# Designing a nanobody against a COQ10 START domain: worked problems

The target is a Coenzyme Q-binding protein COQ10 START domain-containing protein from Pseudomonadota, and the sequence shown may be one domain of it. START domains are best known for enclosing lipids in a deep pocket.

Target sequence: MARTIIEAERVLPYAPEDLCRLVGDVRVYPEFVPFLKRMRIIKEEPREHGGWQGVAEADVGWQAIKVTFATSVRCEPAKGEVEVALVKGPLHSLNNRWWFRPHEGGGAHVRYWIAYEFKNPLLQGAISANKDKLASKIMEAFEREAKRRLA

The binder is a nanobody, a single antibody domain that reaches its target mainly through three loops, CDR1, CDR2 and CDR3. Residues are numbered sequentially along each chain, not by an antibody scheme.

Starting binder sequence: QVQLVESGGGVVQTGDSLMLSCTVSGHIFRNSLAGWFRQTPRKQREFVAAISSSGGFTIYGNSVKGRFTVSRDNAKNMVYLRMNSLKPEDTAVYFCAVDDTPLYDDPPPDGEVYWGQGTQVTVSS

Predicted structure:
Amino acid sequence: MARTIIEAERVLPYAPEDLCRLVGDVRVYPEFVPFLKRMRIIKEEPREHGGWQGVAEADVGWQAIKVTFATSVRCEPAKGEVEVALVKGPLHSLNNRWWFRPHEGGGAHVRYWIAYEFKNPLLQGAISANKDKLASKIMEAFEREAKRRLA
Amino acid sequence: QVQLVESGGGVVQTGDSLMLSCTVSGHIFRNSLAGWFRQTPRKQREFVAAISSSGGFTIYGNSVKGRFTVSRDNAKNMVYLRMNSLKPEDTAVYFCAVDDTPLYDDPPPDGEVYWGQGTQVTVSS
């Protein structure tokens, strides 16, 4: 099956570096990101401006669907970038990128991109059939958390 | 050994309804994610619908949402697909699928998906 791609954009009234650090703070995702049940940092190396890179393992649950996978994560607040790639899991591929750019008039233009292909076609079909709804729920959760932390 | 047998396919007219059934052999059906796919000669298999082990959660492909209903009877080891308002573009071989993944543990294993042989649905103009 072909991989599925999800994209989203938002303009938020917060600094690009602050949003980048918030998205890069994956350790606390289970507290506010829907479907994210557990997050473990396996390897962590600090980077400038409160960034980091390393490996994280996520347990994701949506209804009866449960998936565990590990990803490499690179969070660079100075560049306004977060990059995620599959290390291990029940997927053929998983890539995710976030961009945080200064917005004219203040705040940040936030762009989100994810591409994935599960090895299990039932999982790929079920998740992809709801991709826009799932993407909206995830983006709304980050928007609420940004308001809570940065407002 | 897990075996899936579909039934209920046939030739119908545009606007008709049809109900497909899938019998799943084996004890592990109660803990499975189950669903339906369809395939036409020109395309890869298309996701149609999925249903959680309890029956409390259903998912539909965009082309069938609002017209098709997936359901299950765990006591009978059956999965159903009720197809309403059928269109010629619904013509396909319909396959039942079951994900025989055990409940989550640490580390969770990869799941295995079992397929039926398929049943033909033909919708005439």
């Amino acid at each position: 099956m072909a991989r599925t791609i999800i994209e989203a954009e938002r303009v938020l009234p917060y600094a690009p570096e602050d949003l980048c650090r918030l998205v890069g703070d994956v350790r606390v995702y289970p507290e506010f990101v829907p479907f994210l049940k557990r997050m473990r940092i396996i390897k962590e190396e600090p980077r400038e401006h409160g960034g980091w890179q390393g490996v994280a393992e996520a347990d994701v649950g949506w209804q009866a669907i449960k998936v565990t996978f590990a990803t490499s994560v690179r969070c660079e607040p100075a560049k306004g970038e977060v990059e995620v790639a599959l290390v291990k899991g029940p997927l053929h591929s998983l890539n995710n990128r976030w961009w945080f750019r200064p917005h004219e008039g203040g705040g940040a233009h936030v762009r989100y991109w994810i591409a994935y292909e599960f090895k299990n076609p039932l999982l790929q079909g079920a998740i992809s059939a709801n991709k826009d709804k799932l993407a909206s729920k995830i983006m709304e959760a980050f928007e609420r958390e940004a308001k809570r932390r940065l407002a | 050994q897990v075996q899936l047998v579909e039934s209920g396919g046939g030739v119908v007219q545009t606007g008709d309804s049809l109900m497909l059934s899938c019998t799943v052999s084996g004890h592990i059906f109660r803990n499975s994610l189950a669903g339906w796919f369809r395939q036409t000669p020109r395309k890869q298999r298309e996701f149609v619908a999925a249903i959680s082990s309890s029956g409390g959660f259903t998912i539909y492909g965009n082309s069938v949402k609002g017209r098709f209903t997936v359901s299950r009877d765990n006591a009978k080891n059956m999965v159903y697909l009720r197809m309403n308002s059928l269109k010629p573009e619904d013509t396909a071989v319909y396959f039942c699928a079951v994900d025989d993944t055990p409940l989550y543990d640490d580390p969770p294993p990869d799941g295995e998906v079992y397929w039926g042989q398929g049943t033909q649905v033909t919708v005439s103009s």

Every structure and every outcome described here is computed; nothing has been measured.

The site poses a mixed chemical problem. A target helix offers greasy Leu122 beside small residues, Gly125, Ala126 and Ala129, which leave room for a partner to come close. Next to it a strand presents the broad aromatic face of Trp62, followed by polar Gln63. Asn120 wants hydrogen bonds, and charged side chains such as Lys66 lie nearby. A binder has to cover the grease without stranding the polar groups.

In the starting model, the binder's Leu33 (CDR1) packs against Leu122, and framework Phe37 covers Pro121 and Leu122. Framework Phe47 lies over Gly125, Ala126 and Ala129. From CDR2, Phe57 meets Trp62 and Gln63, while Ile59 meets Trp62 and Ala126. In CDR3, Asp99 hydrogen-bonds to Asn120 and Val113 packs on it; framework Trp115 rests on Pro121. This is the first template. Each round changes the current template, and a substitution is carried forward only if the prediction improves.

## Round 1: p.Tyr104Met

What happens when Tyr104, an aromatic residue in CDR3, becomes the flexible, greasy Met?

Prediction: p.Tyr104Met is predicted to be harmless, with no real change in either direction, and the template stays as it was. Tyr104 makes only slight contact with the target's Lys66, and Met104 does the same. Probably little changes because the original side chain contributes little in this pose.

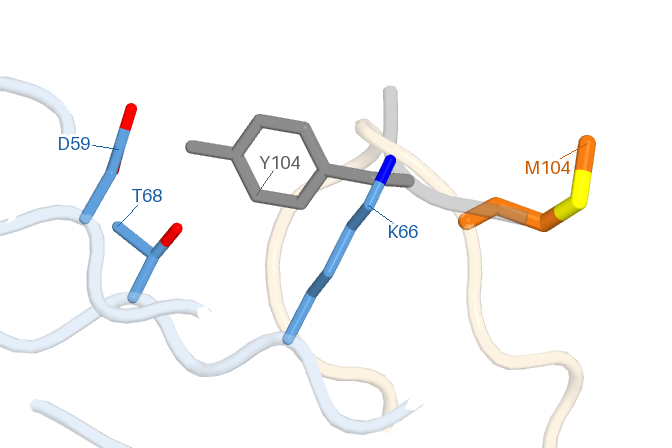
Close-up of p.Tyr104Met, with the old side chain in gray, the new one in orange and target residues Asp59, Lys66 and Thr68 in blue. Here and below, any dashes link polar atoms that lie close in one sampled model; a bond that most other predictions lack is treated as absent in the text.

## Round 2: p.Ala97Tyr with p.Val113Thr

Two CDR3 positions change together: tiny Ala97 becomes bulky Tyr, and greasy Val113 becomes the more polar Thr. Does the interface accept them?

Prediction: the pair is predicted to be very harmful, and the template is kept. Ala97 lightly touches the target's Leu122 and Val113 packs on Asn120, but with both substitutions the model no longer settles on a dependable placement of the binder. A large ring where only a methyl group stood may be too much to fit, though the pair cannot show which substitution does the damage.

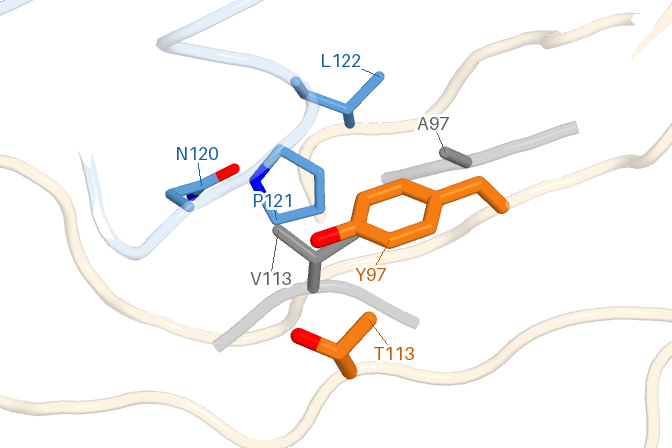
Close-up of p.Ala97Tyr with p.Val113Thr, with target residues Asn120, Pro121 and Leu122.

## Round 3: p.Gly35Leu with p.Ala97Tyr

Gly35, at the end of CDR1, has no side chain. What if it becomes Leu while Ala97 in CDR3 becomes Tyr?

Prediction: this pair is also predicted to be very harmful, and the template stands. Gly35 and Ala97 both lie lightly against Leu122 of the target; once they are enlarged, no trustworthy pose remains. Crowding is the likely reason, since both substitutions add bulk, but their shares cannot be separated.

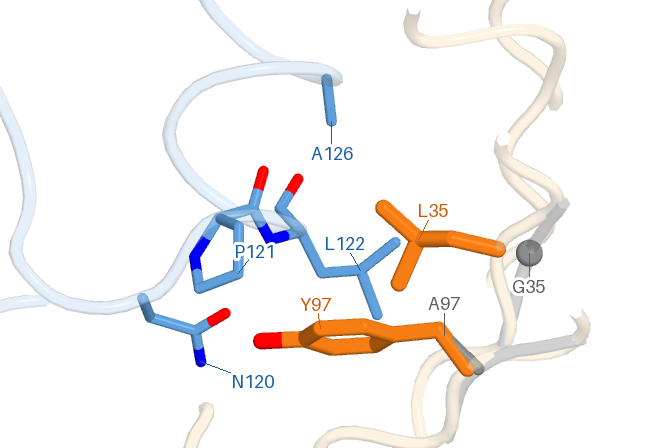
Close-up of p.Gly35Leu with p.Ala97Tyr, the variant laid onto the earlier design's pose, with target residues Asn120, Pro121, Leu122 and Ala126.

## Round 4: p.Phe57His with p.Val113Asn

Can polar side chains do the work of greasy ones? Here Phe57 in CDR2 becomes His, and Val113 in CDR3 becomes Asn.

Prediction: the pair is predicted to be harmful, so the template does not change. Phe57 packs on Trp62 and Gln63; His57 keeps Gln63, picks up Ala64 and loses Trp62. Asn113 gives up Val113's packing on the target's Asn120, although the binder's Asp99 now packs there. His and Asn are both more polar than the residues they replace, which probably weakens greasy contact, but the two effects are not isolated.

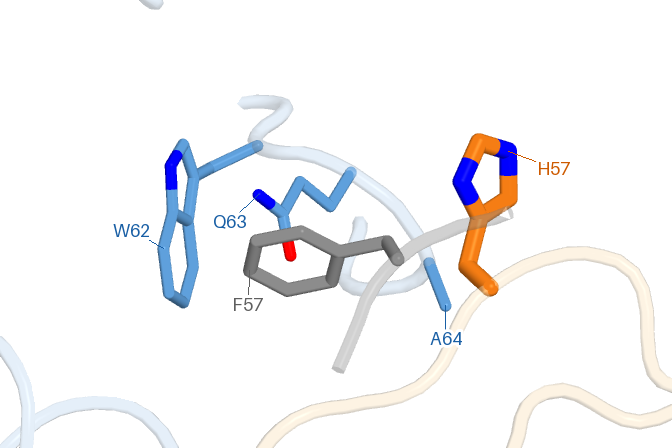
Close-up of p.Phe57His, with target residues Trp62, Gln63 and Ala64.

## Round 5: p.Leu33Met with p.Leu103Asp

Leu33 in CDR1 becomes the longer, more flexible Met, while Leu103 in CDR3 becomes negatively charged Asp. Is the exchange worthwhile?

Prediction: the pair is predicted to be helpful, and both substitutions join the template. Leu33 packs on Leu122; Met33 keeps that contact and adds Ile65 on the neighboring strand. Position 103 has no steady target contact before or after. Met's extra reach is a plausible source of the gain, but a contribution from Asp103 cannot be excluded.

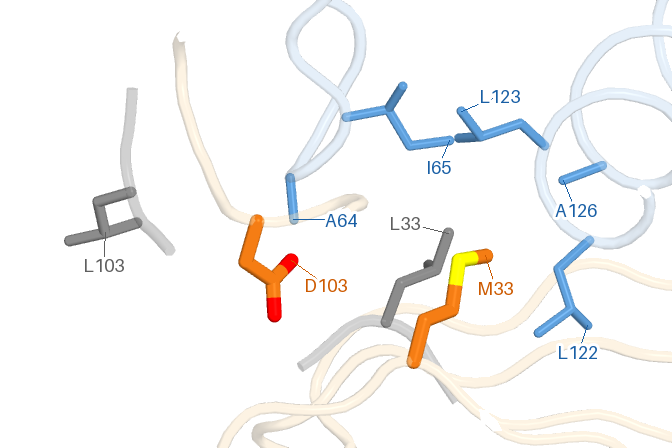
Close-up of p.Leu33Met with p.Leu103Asp, with target residues Ala64, Ile65, Leu122, Leu123 and Ala126.

## Round 6: p.Asp110Tyr

Asp110 sits in the later part of CDR3. What does replacing its small negative charge with a large aromatic side chain do?

Prediction: p.Asp110Tyr is predicted to be helpful, and it enters the template. Asp110 makes no steady contact with the target. Tyr110 packs on Lys66, Val67 and Leu123, and its side chain hydrogen-bonds to the backbone of Lys66. Elsewhere, the binder's Phe57 gains Ala64 and its Asp106 forms a salt bridge with Lys66. The likely reason is that Tyr combines a broad greasy ring with a polar hydroxyl, so it can use both kinds of surface.

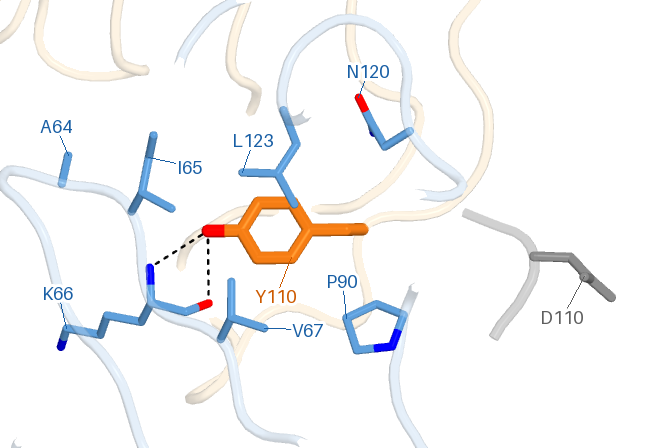
Close-up of p.Asp110Tyr, the old binder laid onto the new pose, with target residues Ala64, Ile65, Lys66, Val67, Pro90, Asn120 and Leu123.

## Round 7: p.Ala97Val

Position 97 returns, this time alone and with a modest step up in size. Is Val small enough?

Prediction: p.Ala97Val is predicted to be harmful, and the template keeps Ala97. Both residues pack on Leu122, so the local contact survives. The losses lie elsewhere: Phe57 leaves Ala64, Asp106 loses its salt bridge with Lys66, and Tyr110 loses its hydrogen bond to that lysine's backbone. Tyr104 gains packing on Lys66. Perhaps even this little added bulk displaces the surrounding loop.

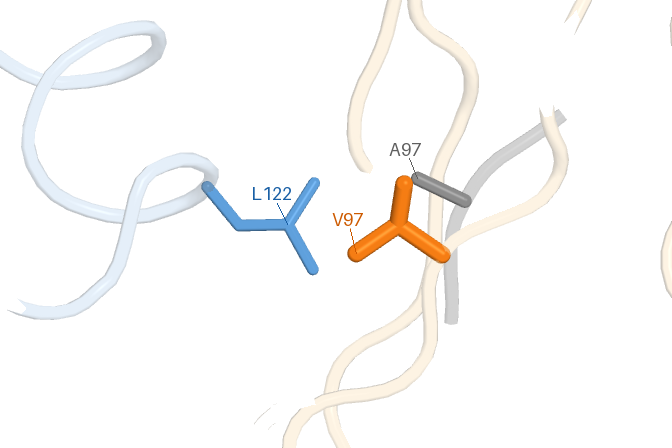
Close-up of p.Ala97Val, with target residue Leu122.

## Round 8: p.Pro108Val

Pro108 belongs to a run of prolines in CDR3. Can Val, similar in size and greasiness but less rigid, take its place?

Prediction: p.Pro108Val is predicted to be harmful, and the template retains Pro108. Pro108 packs on Lys66, whereas Val108 packs on the target's Pro90. The contact between Phe57 and Ala64 and the salt bridge between Asp106 and Lys66 also go. Since proline restricts the backbone, its loss may let the loop settle differently.

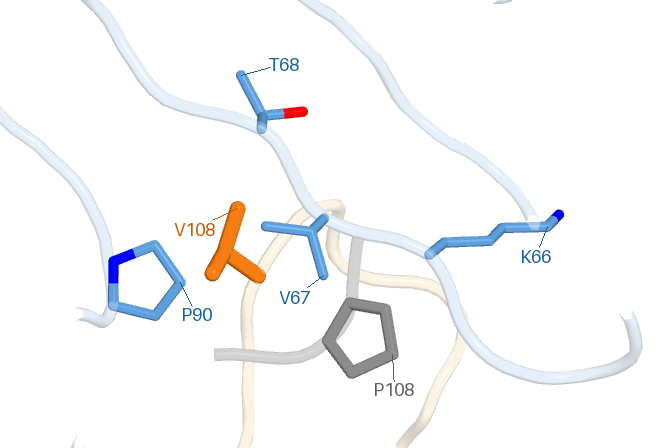
Close-up of p.Pro108Val, with target residues Lys66, Val67, Thr68 and Pro90.

## Round 9: p.Gly35Ser with p.Tyr110Glu

Gly35 in CDR1 takes on a small polar side chain, and Tyr110 in CDR3 becomes negatively charged Glu. With Lys66 nearby, does the charge make up for the lost ring?

Prediction: the pair is predicted to be harmful, and the template is unchanged. Ser35 touches Leu122 as lightly as Gly35 does, but Glu110 has no steady contact in place of Tyr110's packing and hydrogen bond. The whole pose shifts: Met33 leaves Ile65, Phe37 exchanges Pro121 for Gly125, and Phe57 leaves Trp62, while Ile59 gains Gln63 and Ile65. Glu has no aromatic ring to replace the lost packing, a likely handicap, though Ser35 may also play a part.

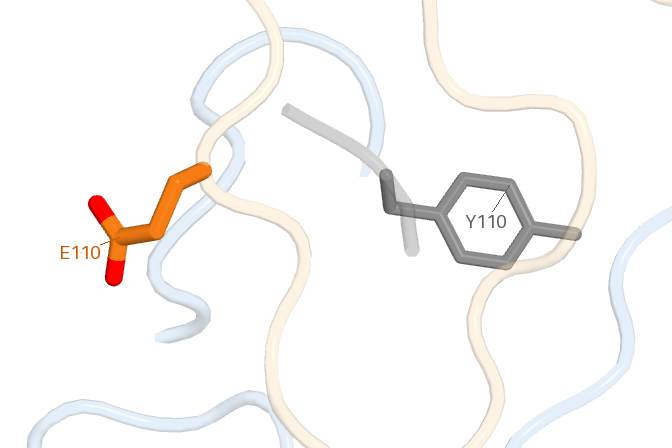
Close-up of p.Tyr110Glu, the old binder laid onto the new pose, with no target residue close enough to be drawn.

## Round 10: p.Tyr110Val

If grease is what matters at position 110, is Val sufficient?

Prediction: p.Tyr110Val is predicted to be harmful, and Tyr110 stays in the template. Val110 reaches nothing steadily, so the contacts with Lys66, Val67 and Leu123 disappear. Asp106 also loses its salt bridge with Lys66, and Val113 its packing on Leu122. Val is greasy but much smaller than Tyr and has no hydroxyl, which probably leaves the surface uncovered.

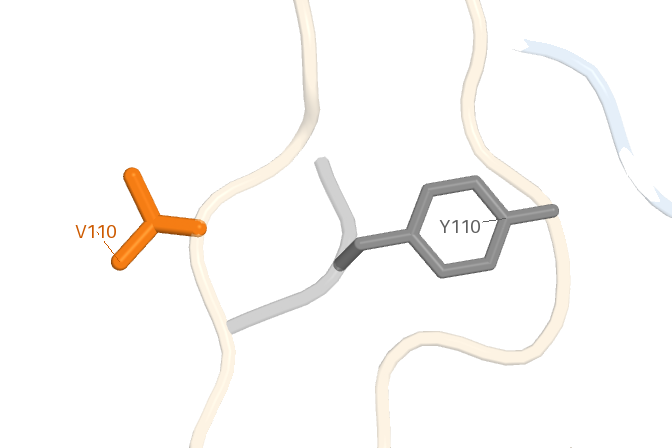
Close-up of p.Tyr110Val, the old binder laid onto the new pose, with no target residue close enough to be drawn.

## Round 11: p.Tyr110Gly

What remains if the side chain at position 110 is removed altogether?

Prediction: p.Tyr110Gly is predicted to be harmful, and the template does not move. Gly110 makes no steady contact, and all that Tyr110 provided is gone. Val113 shifts its packing from Leu122 to Asn120. The simplest inference is that Gly has no side chain with which to cover this surface.

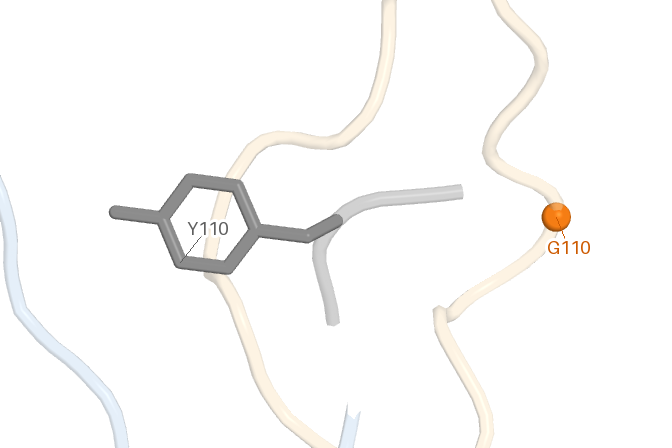
Close-up of p.Tyr110Gly, the old binder laid onto the new pose, with no target residue close enough to be drawn.

## Round 12: p.Phe57Leu with p.Asp106Glu

Two conservative exchanges come together: Phe57 in CDR2 becomes Leu, still greasy, and Asp106 in CDR3 becomes Glu, still negative. Does keeping the character keep the interface?

Prediction: the pair is predicted to be harmful, and the template stands. Phe57 packs on Trp62, Gln63 and Ala64, while Leu57 holds only Gln63. Asp106 has a salt bridge with Lys66 that Glu106 does not form. Leu lacks an aromatic face to set against Trp62, and that may matter, but the blame cannot be divided between the two.

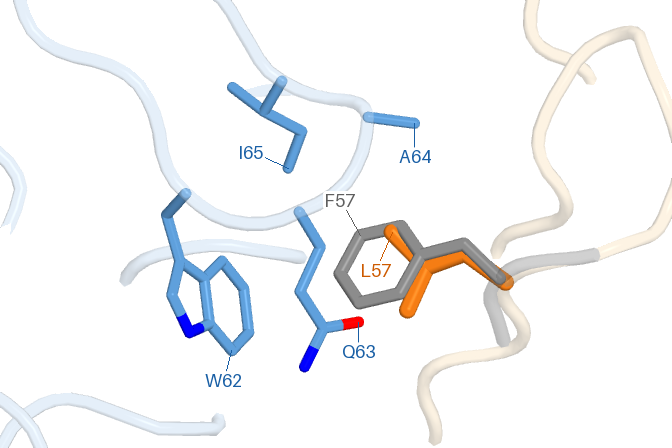
Close-up of p.Phe57Leu, with target residues Trp62, Gln63, Ala64 and Ile65.

## Round 13: p.Ala34Asp

Ala34 in CDR1 becomes negatively charged Asp. Does a charge so close to the greasy helix matter?

Prediction: p.Ala34Asp is predicted to be harmless, neither gaining nor losing appreciably, so the template keeps Ala34. Both residues only graze Leu122. Met33 adds packing on Leu123 and Ala126, yet the overall prediction does not improve. The light contact at position 34 may explain the tolerance; why the added packing brings no benefit is not clear from the contacts.

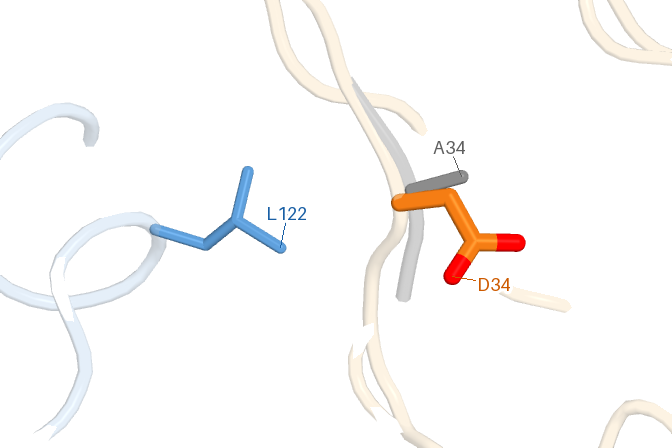
Close-up of p.Ala34Asp, with target residue Leu122.

## Round 14: p.Gly35Trp with p.Ala97Met

Gly35 in CDR1 receives the largest side chain of all, and Ala97 in CDR3 becomes Met. Can the greasy helix absorb both?

Prediction: the pair is predicted to be very harmful, and the template is retained. Gly35's light touch and Ala97's packing, both on Leu122, give way to a model with no reliable pose. Excess bulk is again the likely reason, with the two shares unresolved.

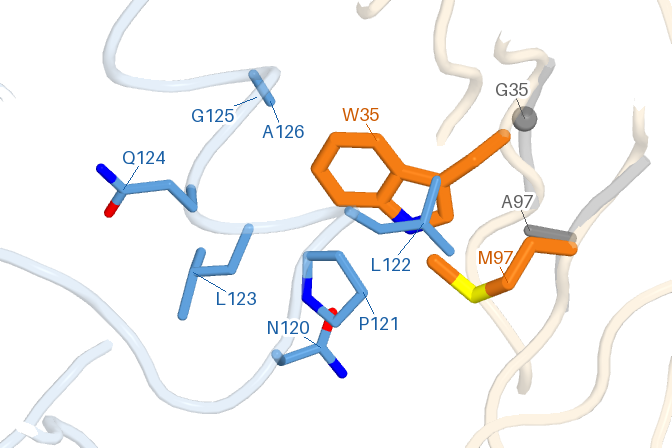
Close-up of p.Gly35Trp with p.Ala97Met, the variant laid onto the earlier design's pose, with target residues Asn120, Pro121, Leu122, Leu123, Gln124, Gly125 and Ala126.

## Round 15: p.Ile59Tyr with p.Asp99Gly

Ile59 in CDR2 becomes Tyr, and Asp99 in CDR3 gives up its side chain to become Gly. Does the first make up for the second?

Prediction: the pair is predicted to be helpful, and both substitutions enter the template. Ile59 packs on Trp62 and Ala126; Tyr59 keeps both, adds Ile65 and hydrogen-bonds to Gln63. Gly99 loses Asp99's hydrogen bond to Asn120, but the backbone of the binder's Asp100 now makes one. Tyr104 gains packing and a hydrogen bond with Glu57. There are losses too: Phe57 leaves Trp62, Asp106 its salt bridge with Lys66, and Tyr110 its hydrogen bond to the Lys66 backbone. Tyr59's mix of ring and hydroxyl suits this greasy and polar patch, a plausible reason for the gain, but Gly99 may contribute as well.

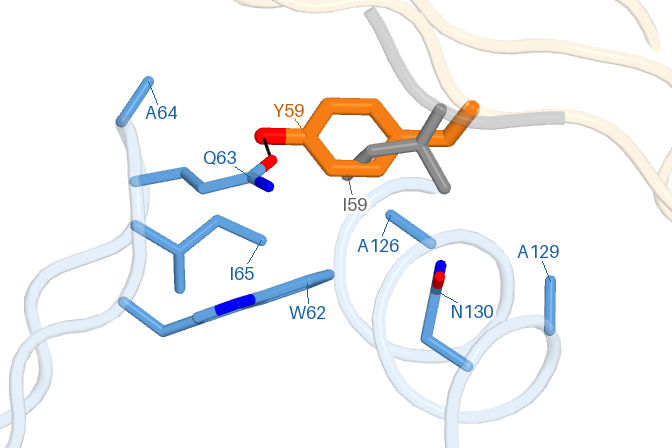
Close-up of p.Ile59Tyr, with target residues Trp62, Gln63, Ala64, Ile65, Ala126, Ala129 and Asn130.

## Round 16: p.Ala34Val with p.Tyr59Leu

Ala34 in CDR1 grows to Val, and Tyr59 in CDR2 becomes Leu, greasy but not aromatic. Is grease alone enough at position 59?

Prediction: the pair is predicted to be very harmful, and the template remains that of Round 15. Leu59 keeps Trp62 and Ala126 but loses Ile65 and the hydrogen bond to Gln63. Val34 still only grazes Leu122. Meanwhile Ala97 loses its packing on Leu122, and Tyr104 both of its contacts with Glu57. Leu cannot replace Tyr's hydroxyl, which may be part of the cost; Val34 may account for some of it.

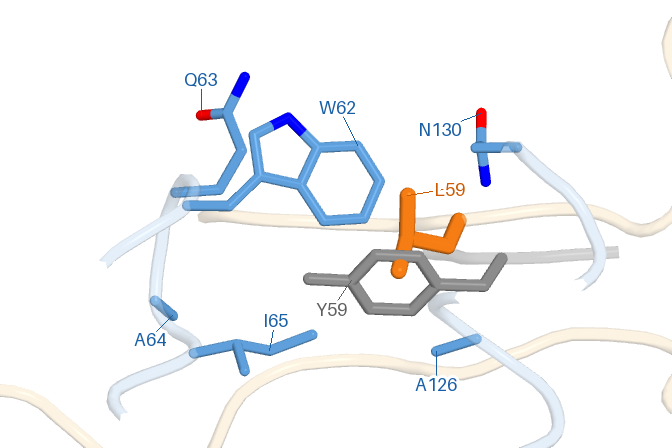
Close-up of p.Tyr59Leu, with target residues Trp62, Gln63, Ala64, Ile65, Ala126 and Asn130.

## The best design

The best design overall is the Round 15 template. It carries p.Leu33Met, p.Ile59Tyr, p.Asp99Gly, p.Leu103Asp and p.Asp110Tyr, and is predicted to be far better than the starting binder, with a confidently modeled interface.

Final binder sequence: QVQLVESGGGVVQTGDSLMLSCTVSGHIFRNSMAGWFRQTPRKQREFVAAISSSGGFTYYGNSVKGRFTVSRDNAKNMVYLRMNSLKPEDTAVYFCAVGDTPDYDDPPPYGEVYWGQGTQVTVSS

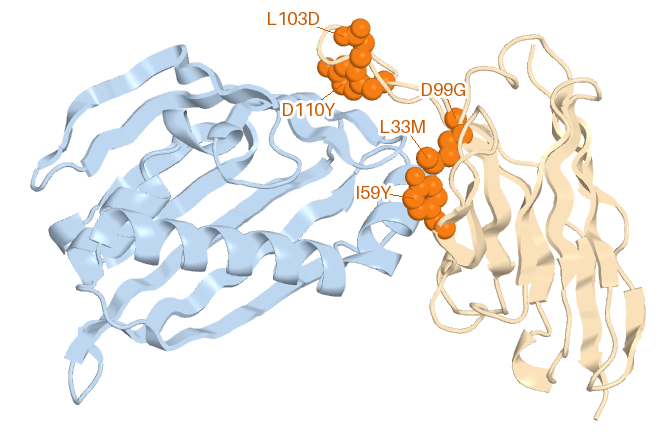
The whole final complex, with the target in pale blue, the binder in pale orange and the side chains that differ from the start shown as orange spheres.

## What this target wants from a binder

The predictions favor a greasy core with polar edges. At the helix, Met33 packs on Ile65 and Leu122, Phe37 on Met1, Pro121 and Leu122, and Phe47 on Gly125 and Ala126. Position 33 favors a long, flexible, greasy side chain, though Met33 arrived together with Asp103.

Position 97 should stay small. Val alone is predicted to be harmful, and Tyr and Met appear only in very harmful pairs. Gly35 is best left alone too: Leu and Trp both appear in very harmful pairs and Ser in a harmful one, but none was tried by itself.

Tyr suits the places where grease meets polar groups. At position 110 the evidence is firmest, since Tyr improves on Asp, and Val and Gly, each tried alone, are worse. Its partners can change, however: in the final model Tyr110 packs on Lys119. Tyr59 covers Trp62, Ile65 and Ala126 while hydrogen-bonding to Gln63, but every change at that position came with another.

Phe57 and Val113 are sensible to keep, because their replacements all fall in losing pairs. Pro108 is also worth keeping, as Val in its place is predicted to be harmful.

Polar contacts need to be judged in context. The final model has Asp100's backbone bonded to Asn120, Tyr104 hydrogen-bonded to Glu57, and a salt bridge between Asp105 and Lys88. The earlier salt bridge from Asp106 to Lys66 is absent, so it is not indispensable. Nor is the harmless result for Met104 a license to change Tyr104 now, because that test came before Tyr104 gained its contacts with Glu57.

What to avoid, then, is bulk at position 97 and probably at 35, the loss of the aromatic ring at 110, and the assumption that similar greasiness makes two side chains interchangeable.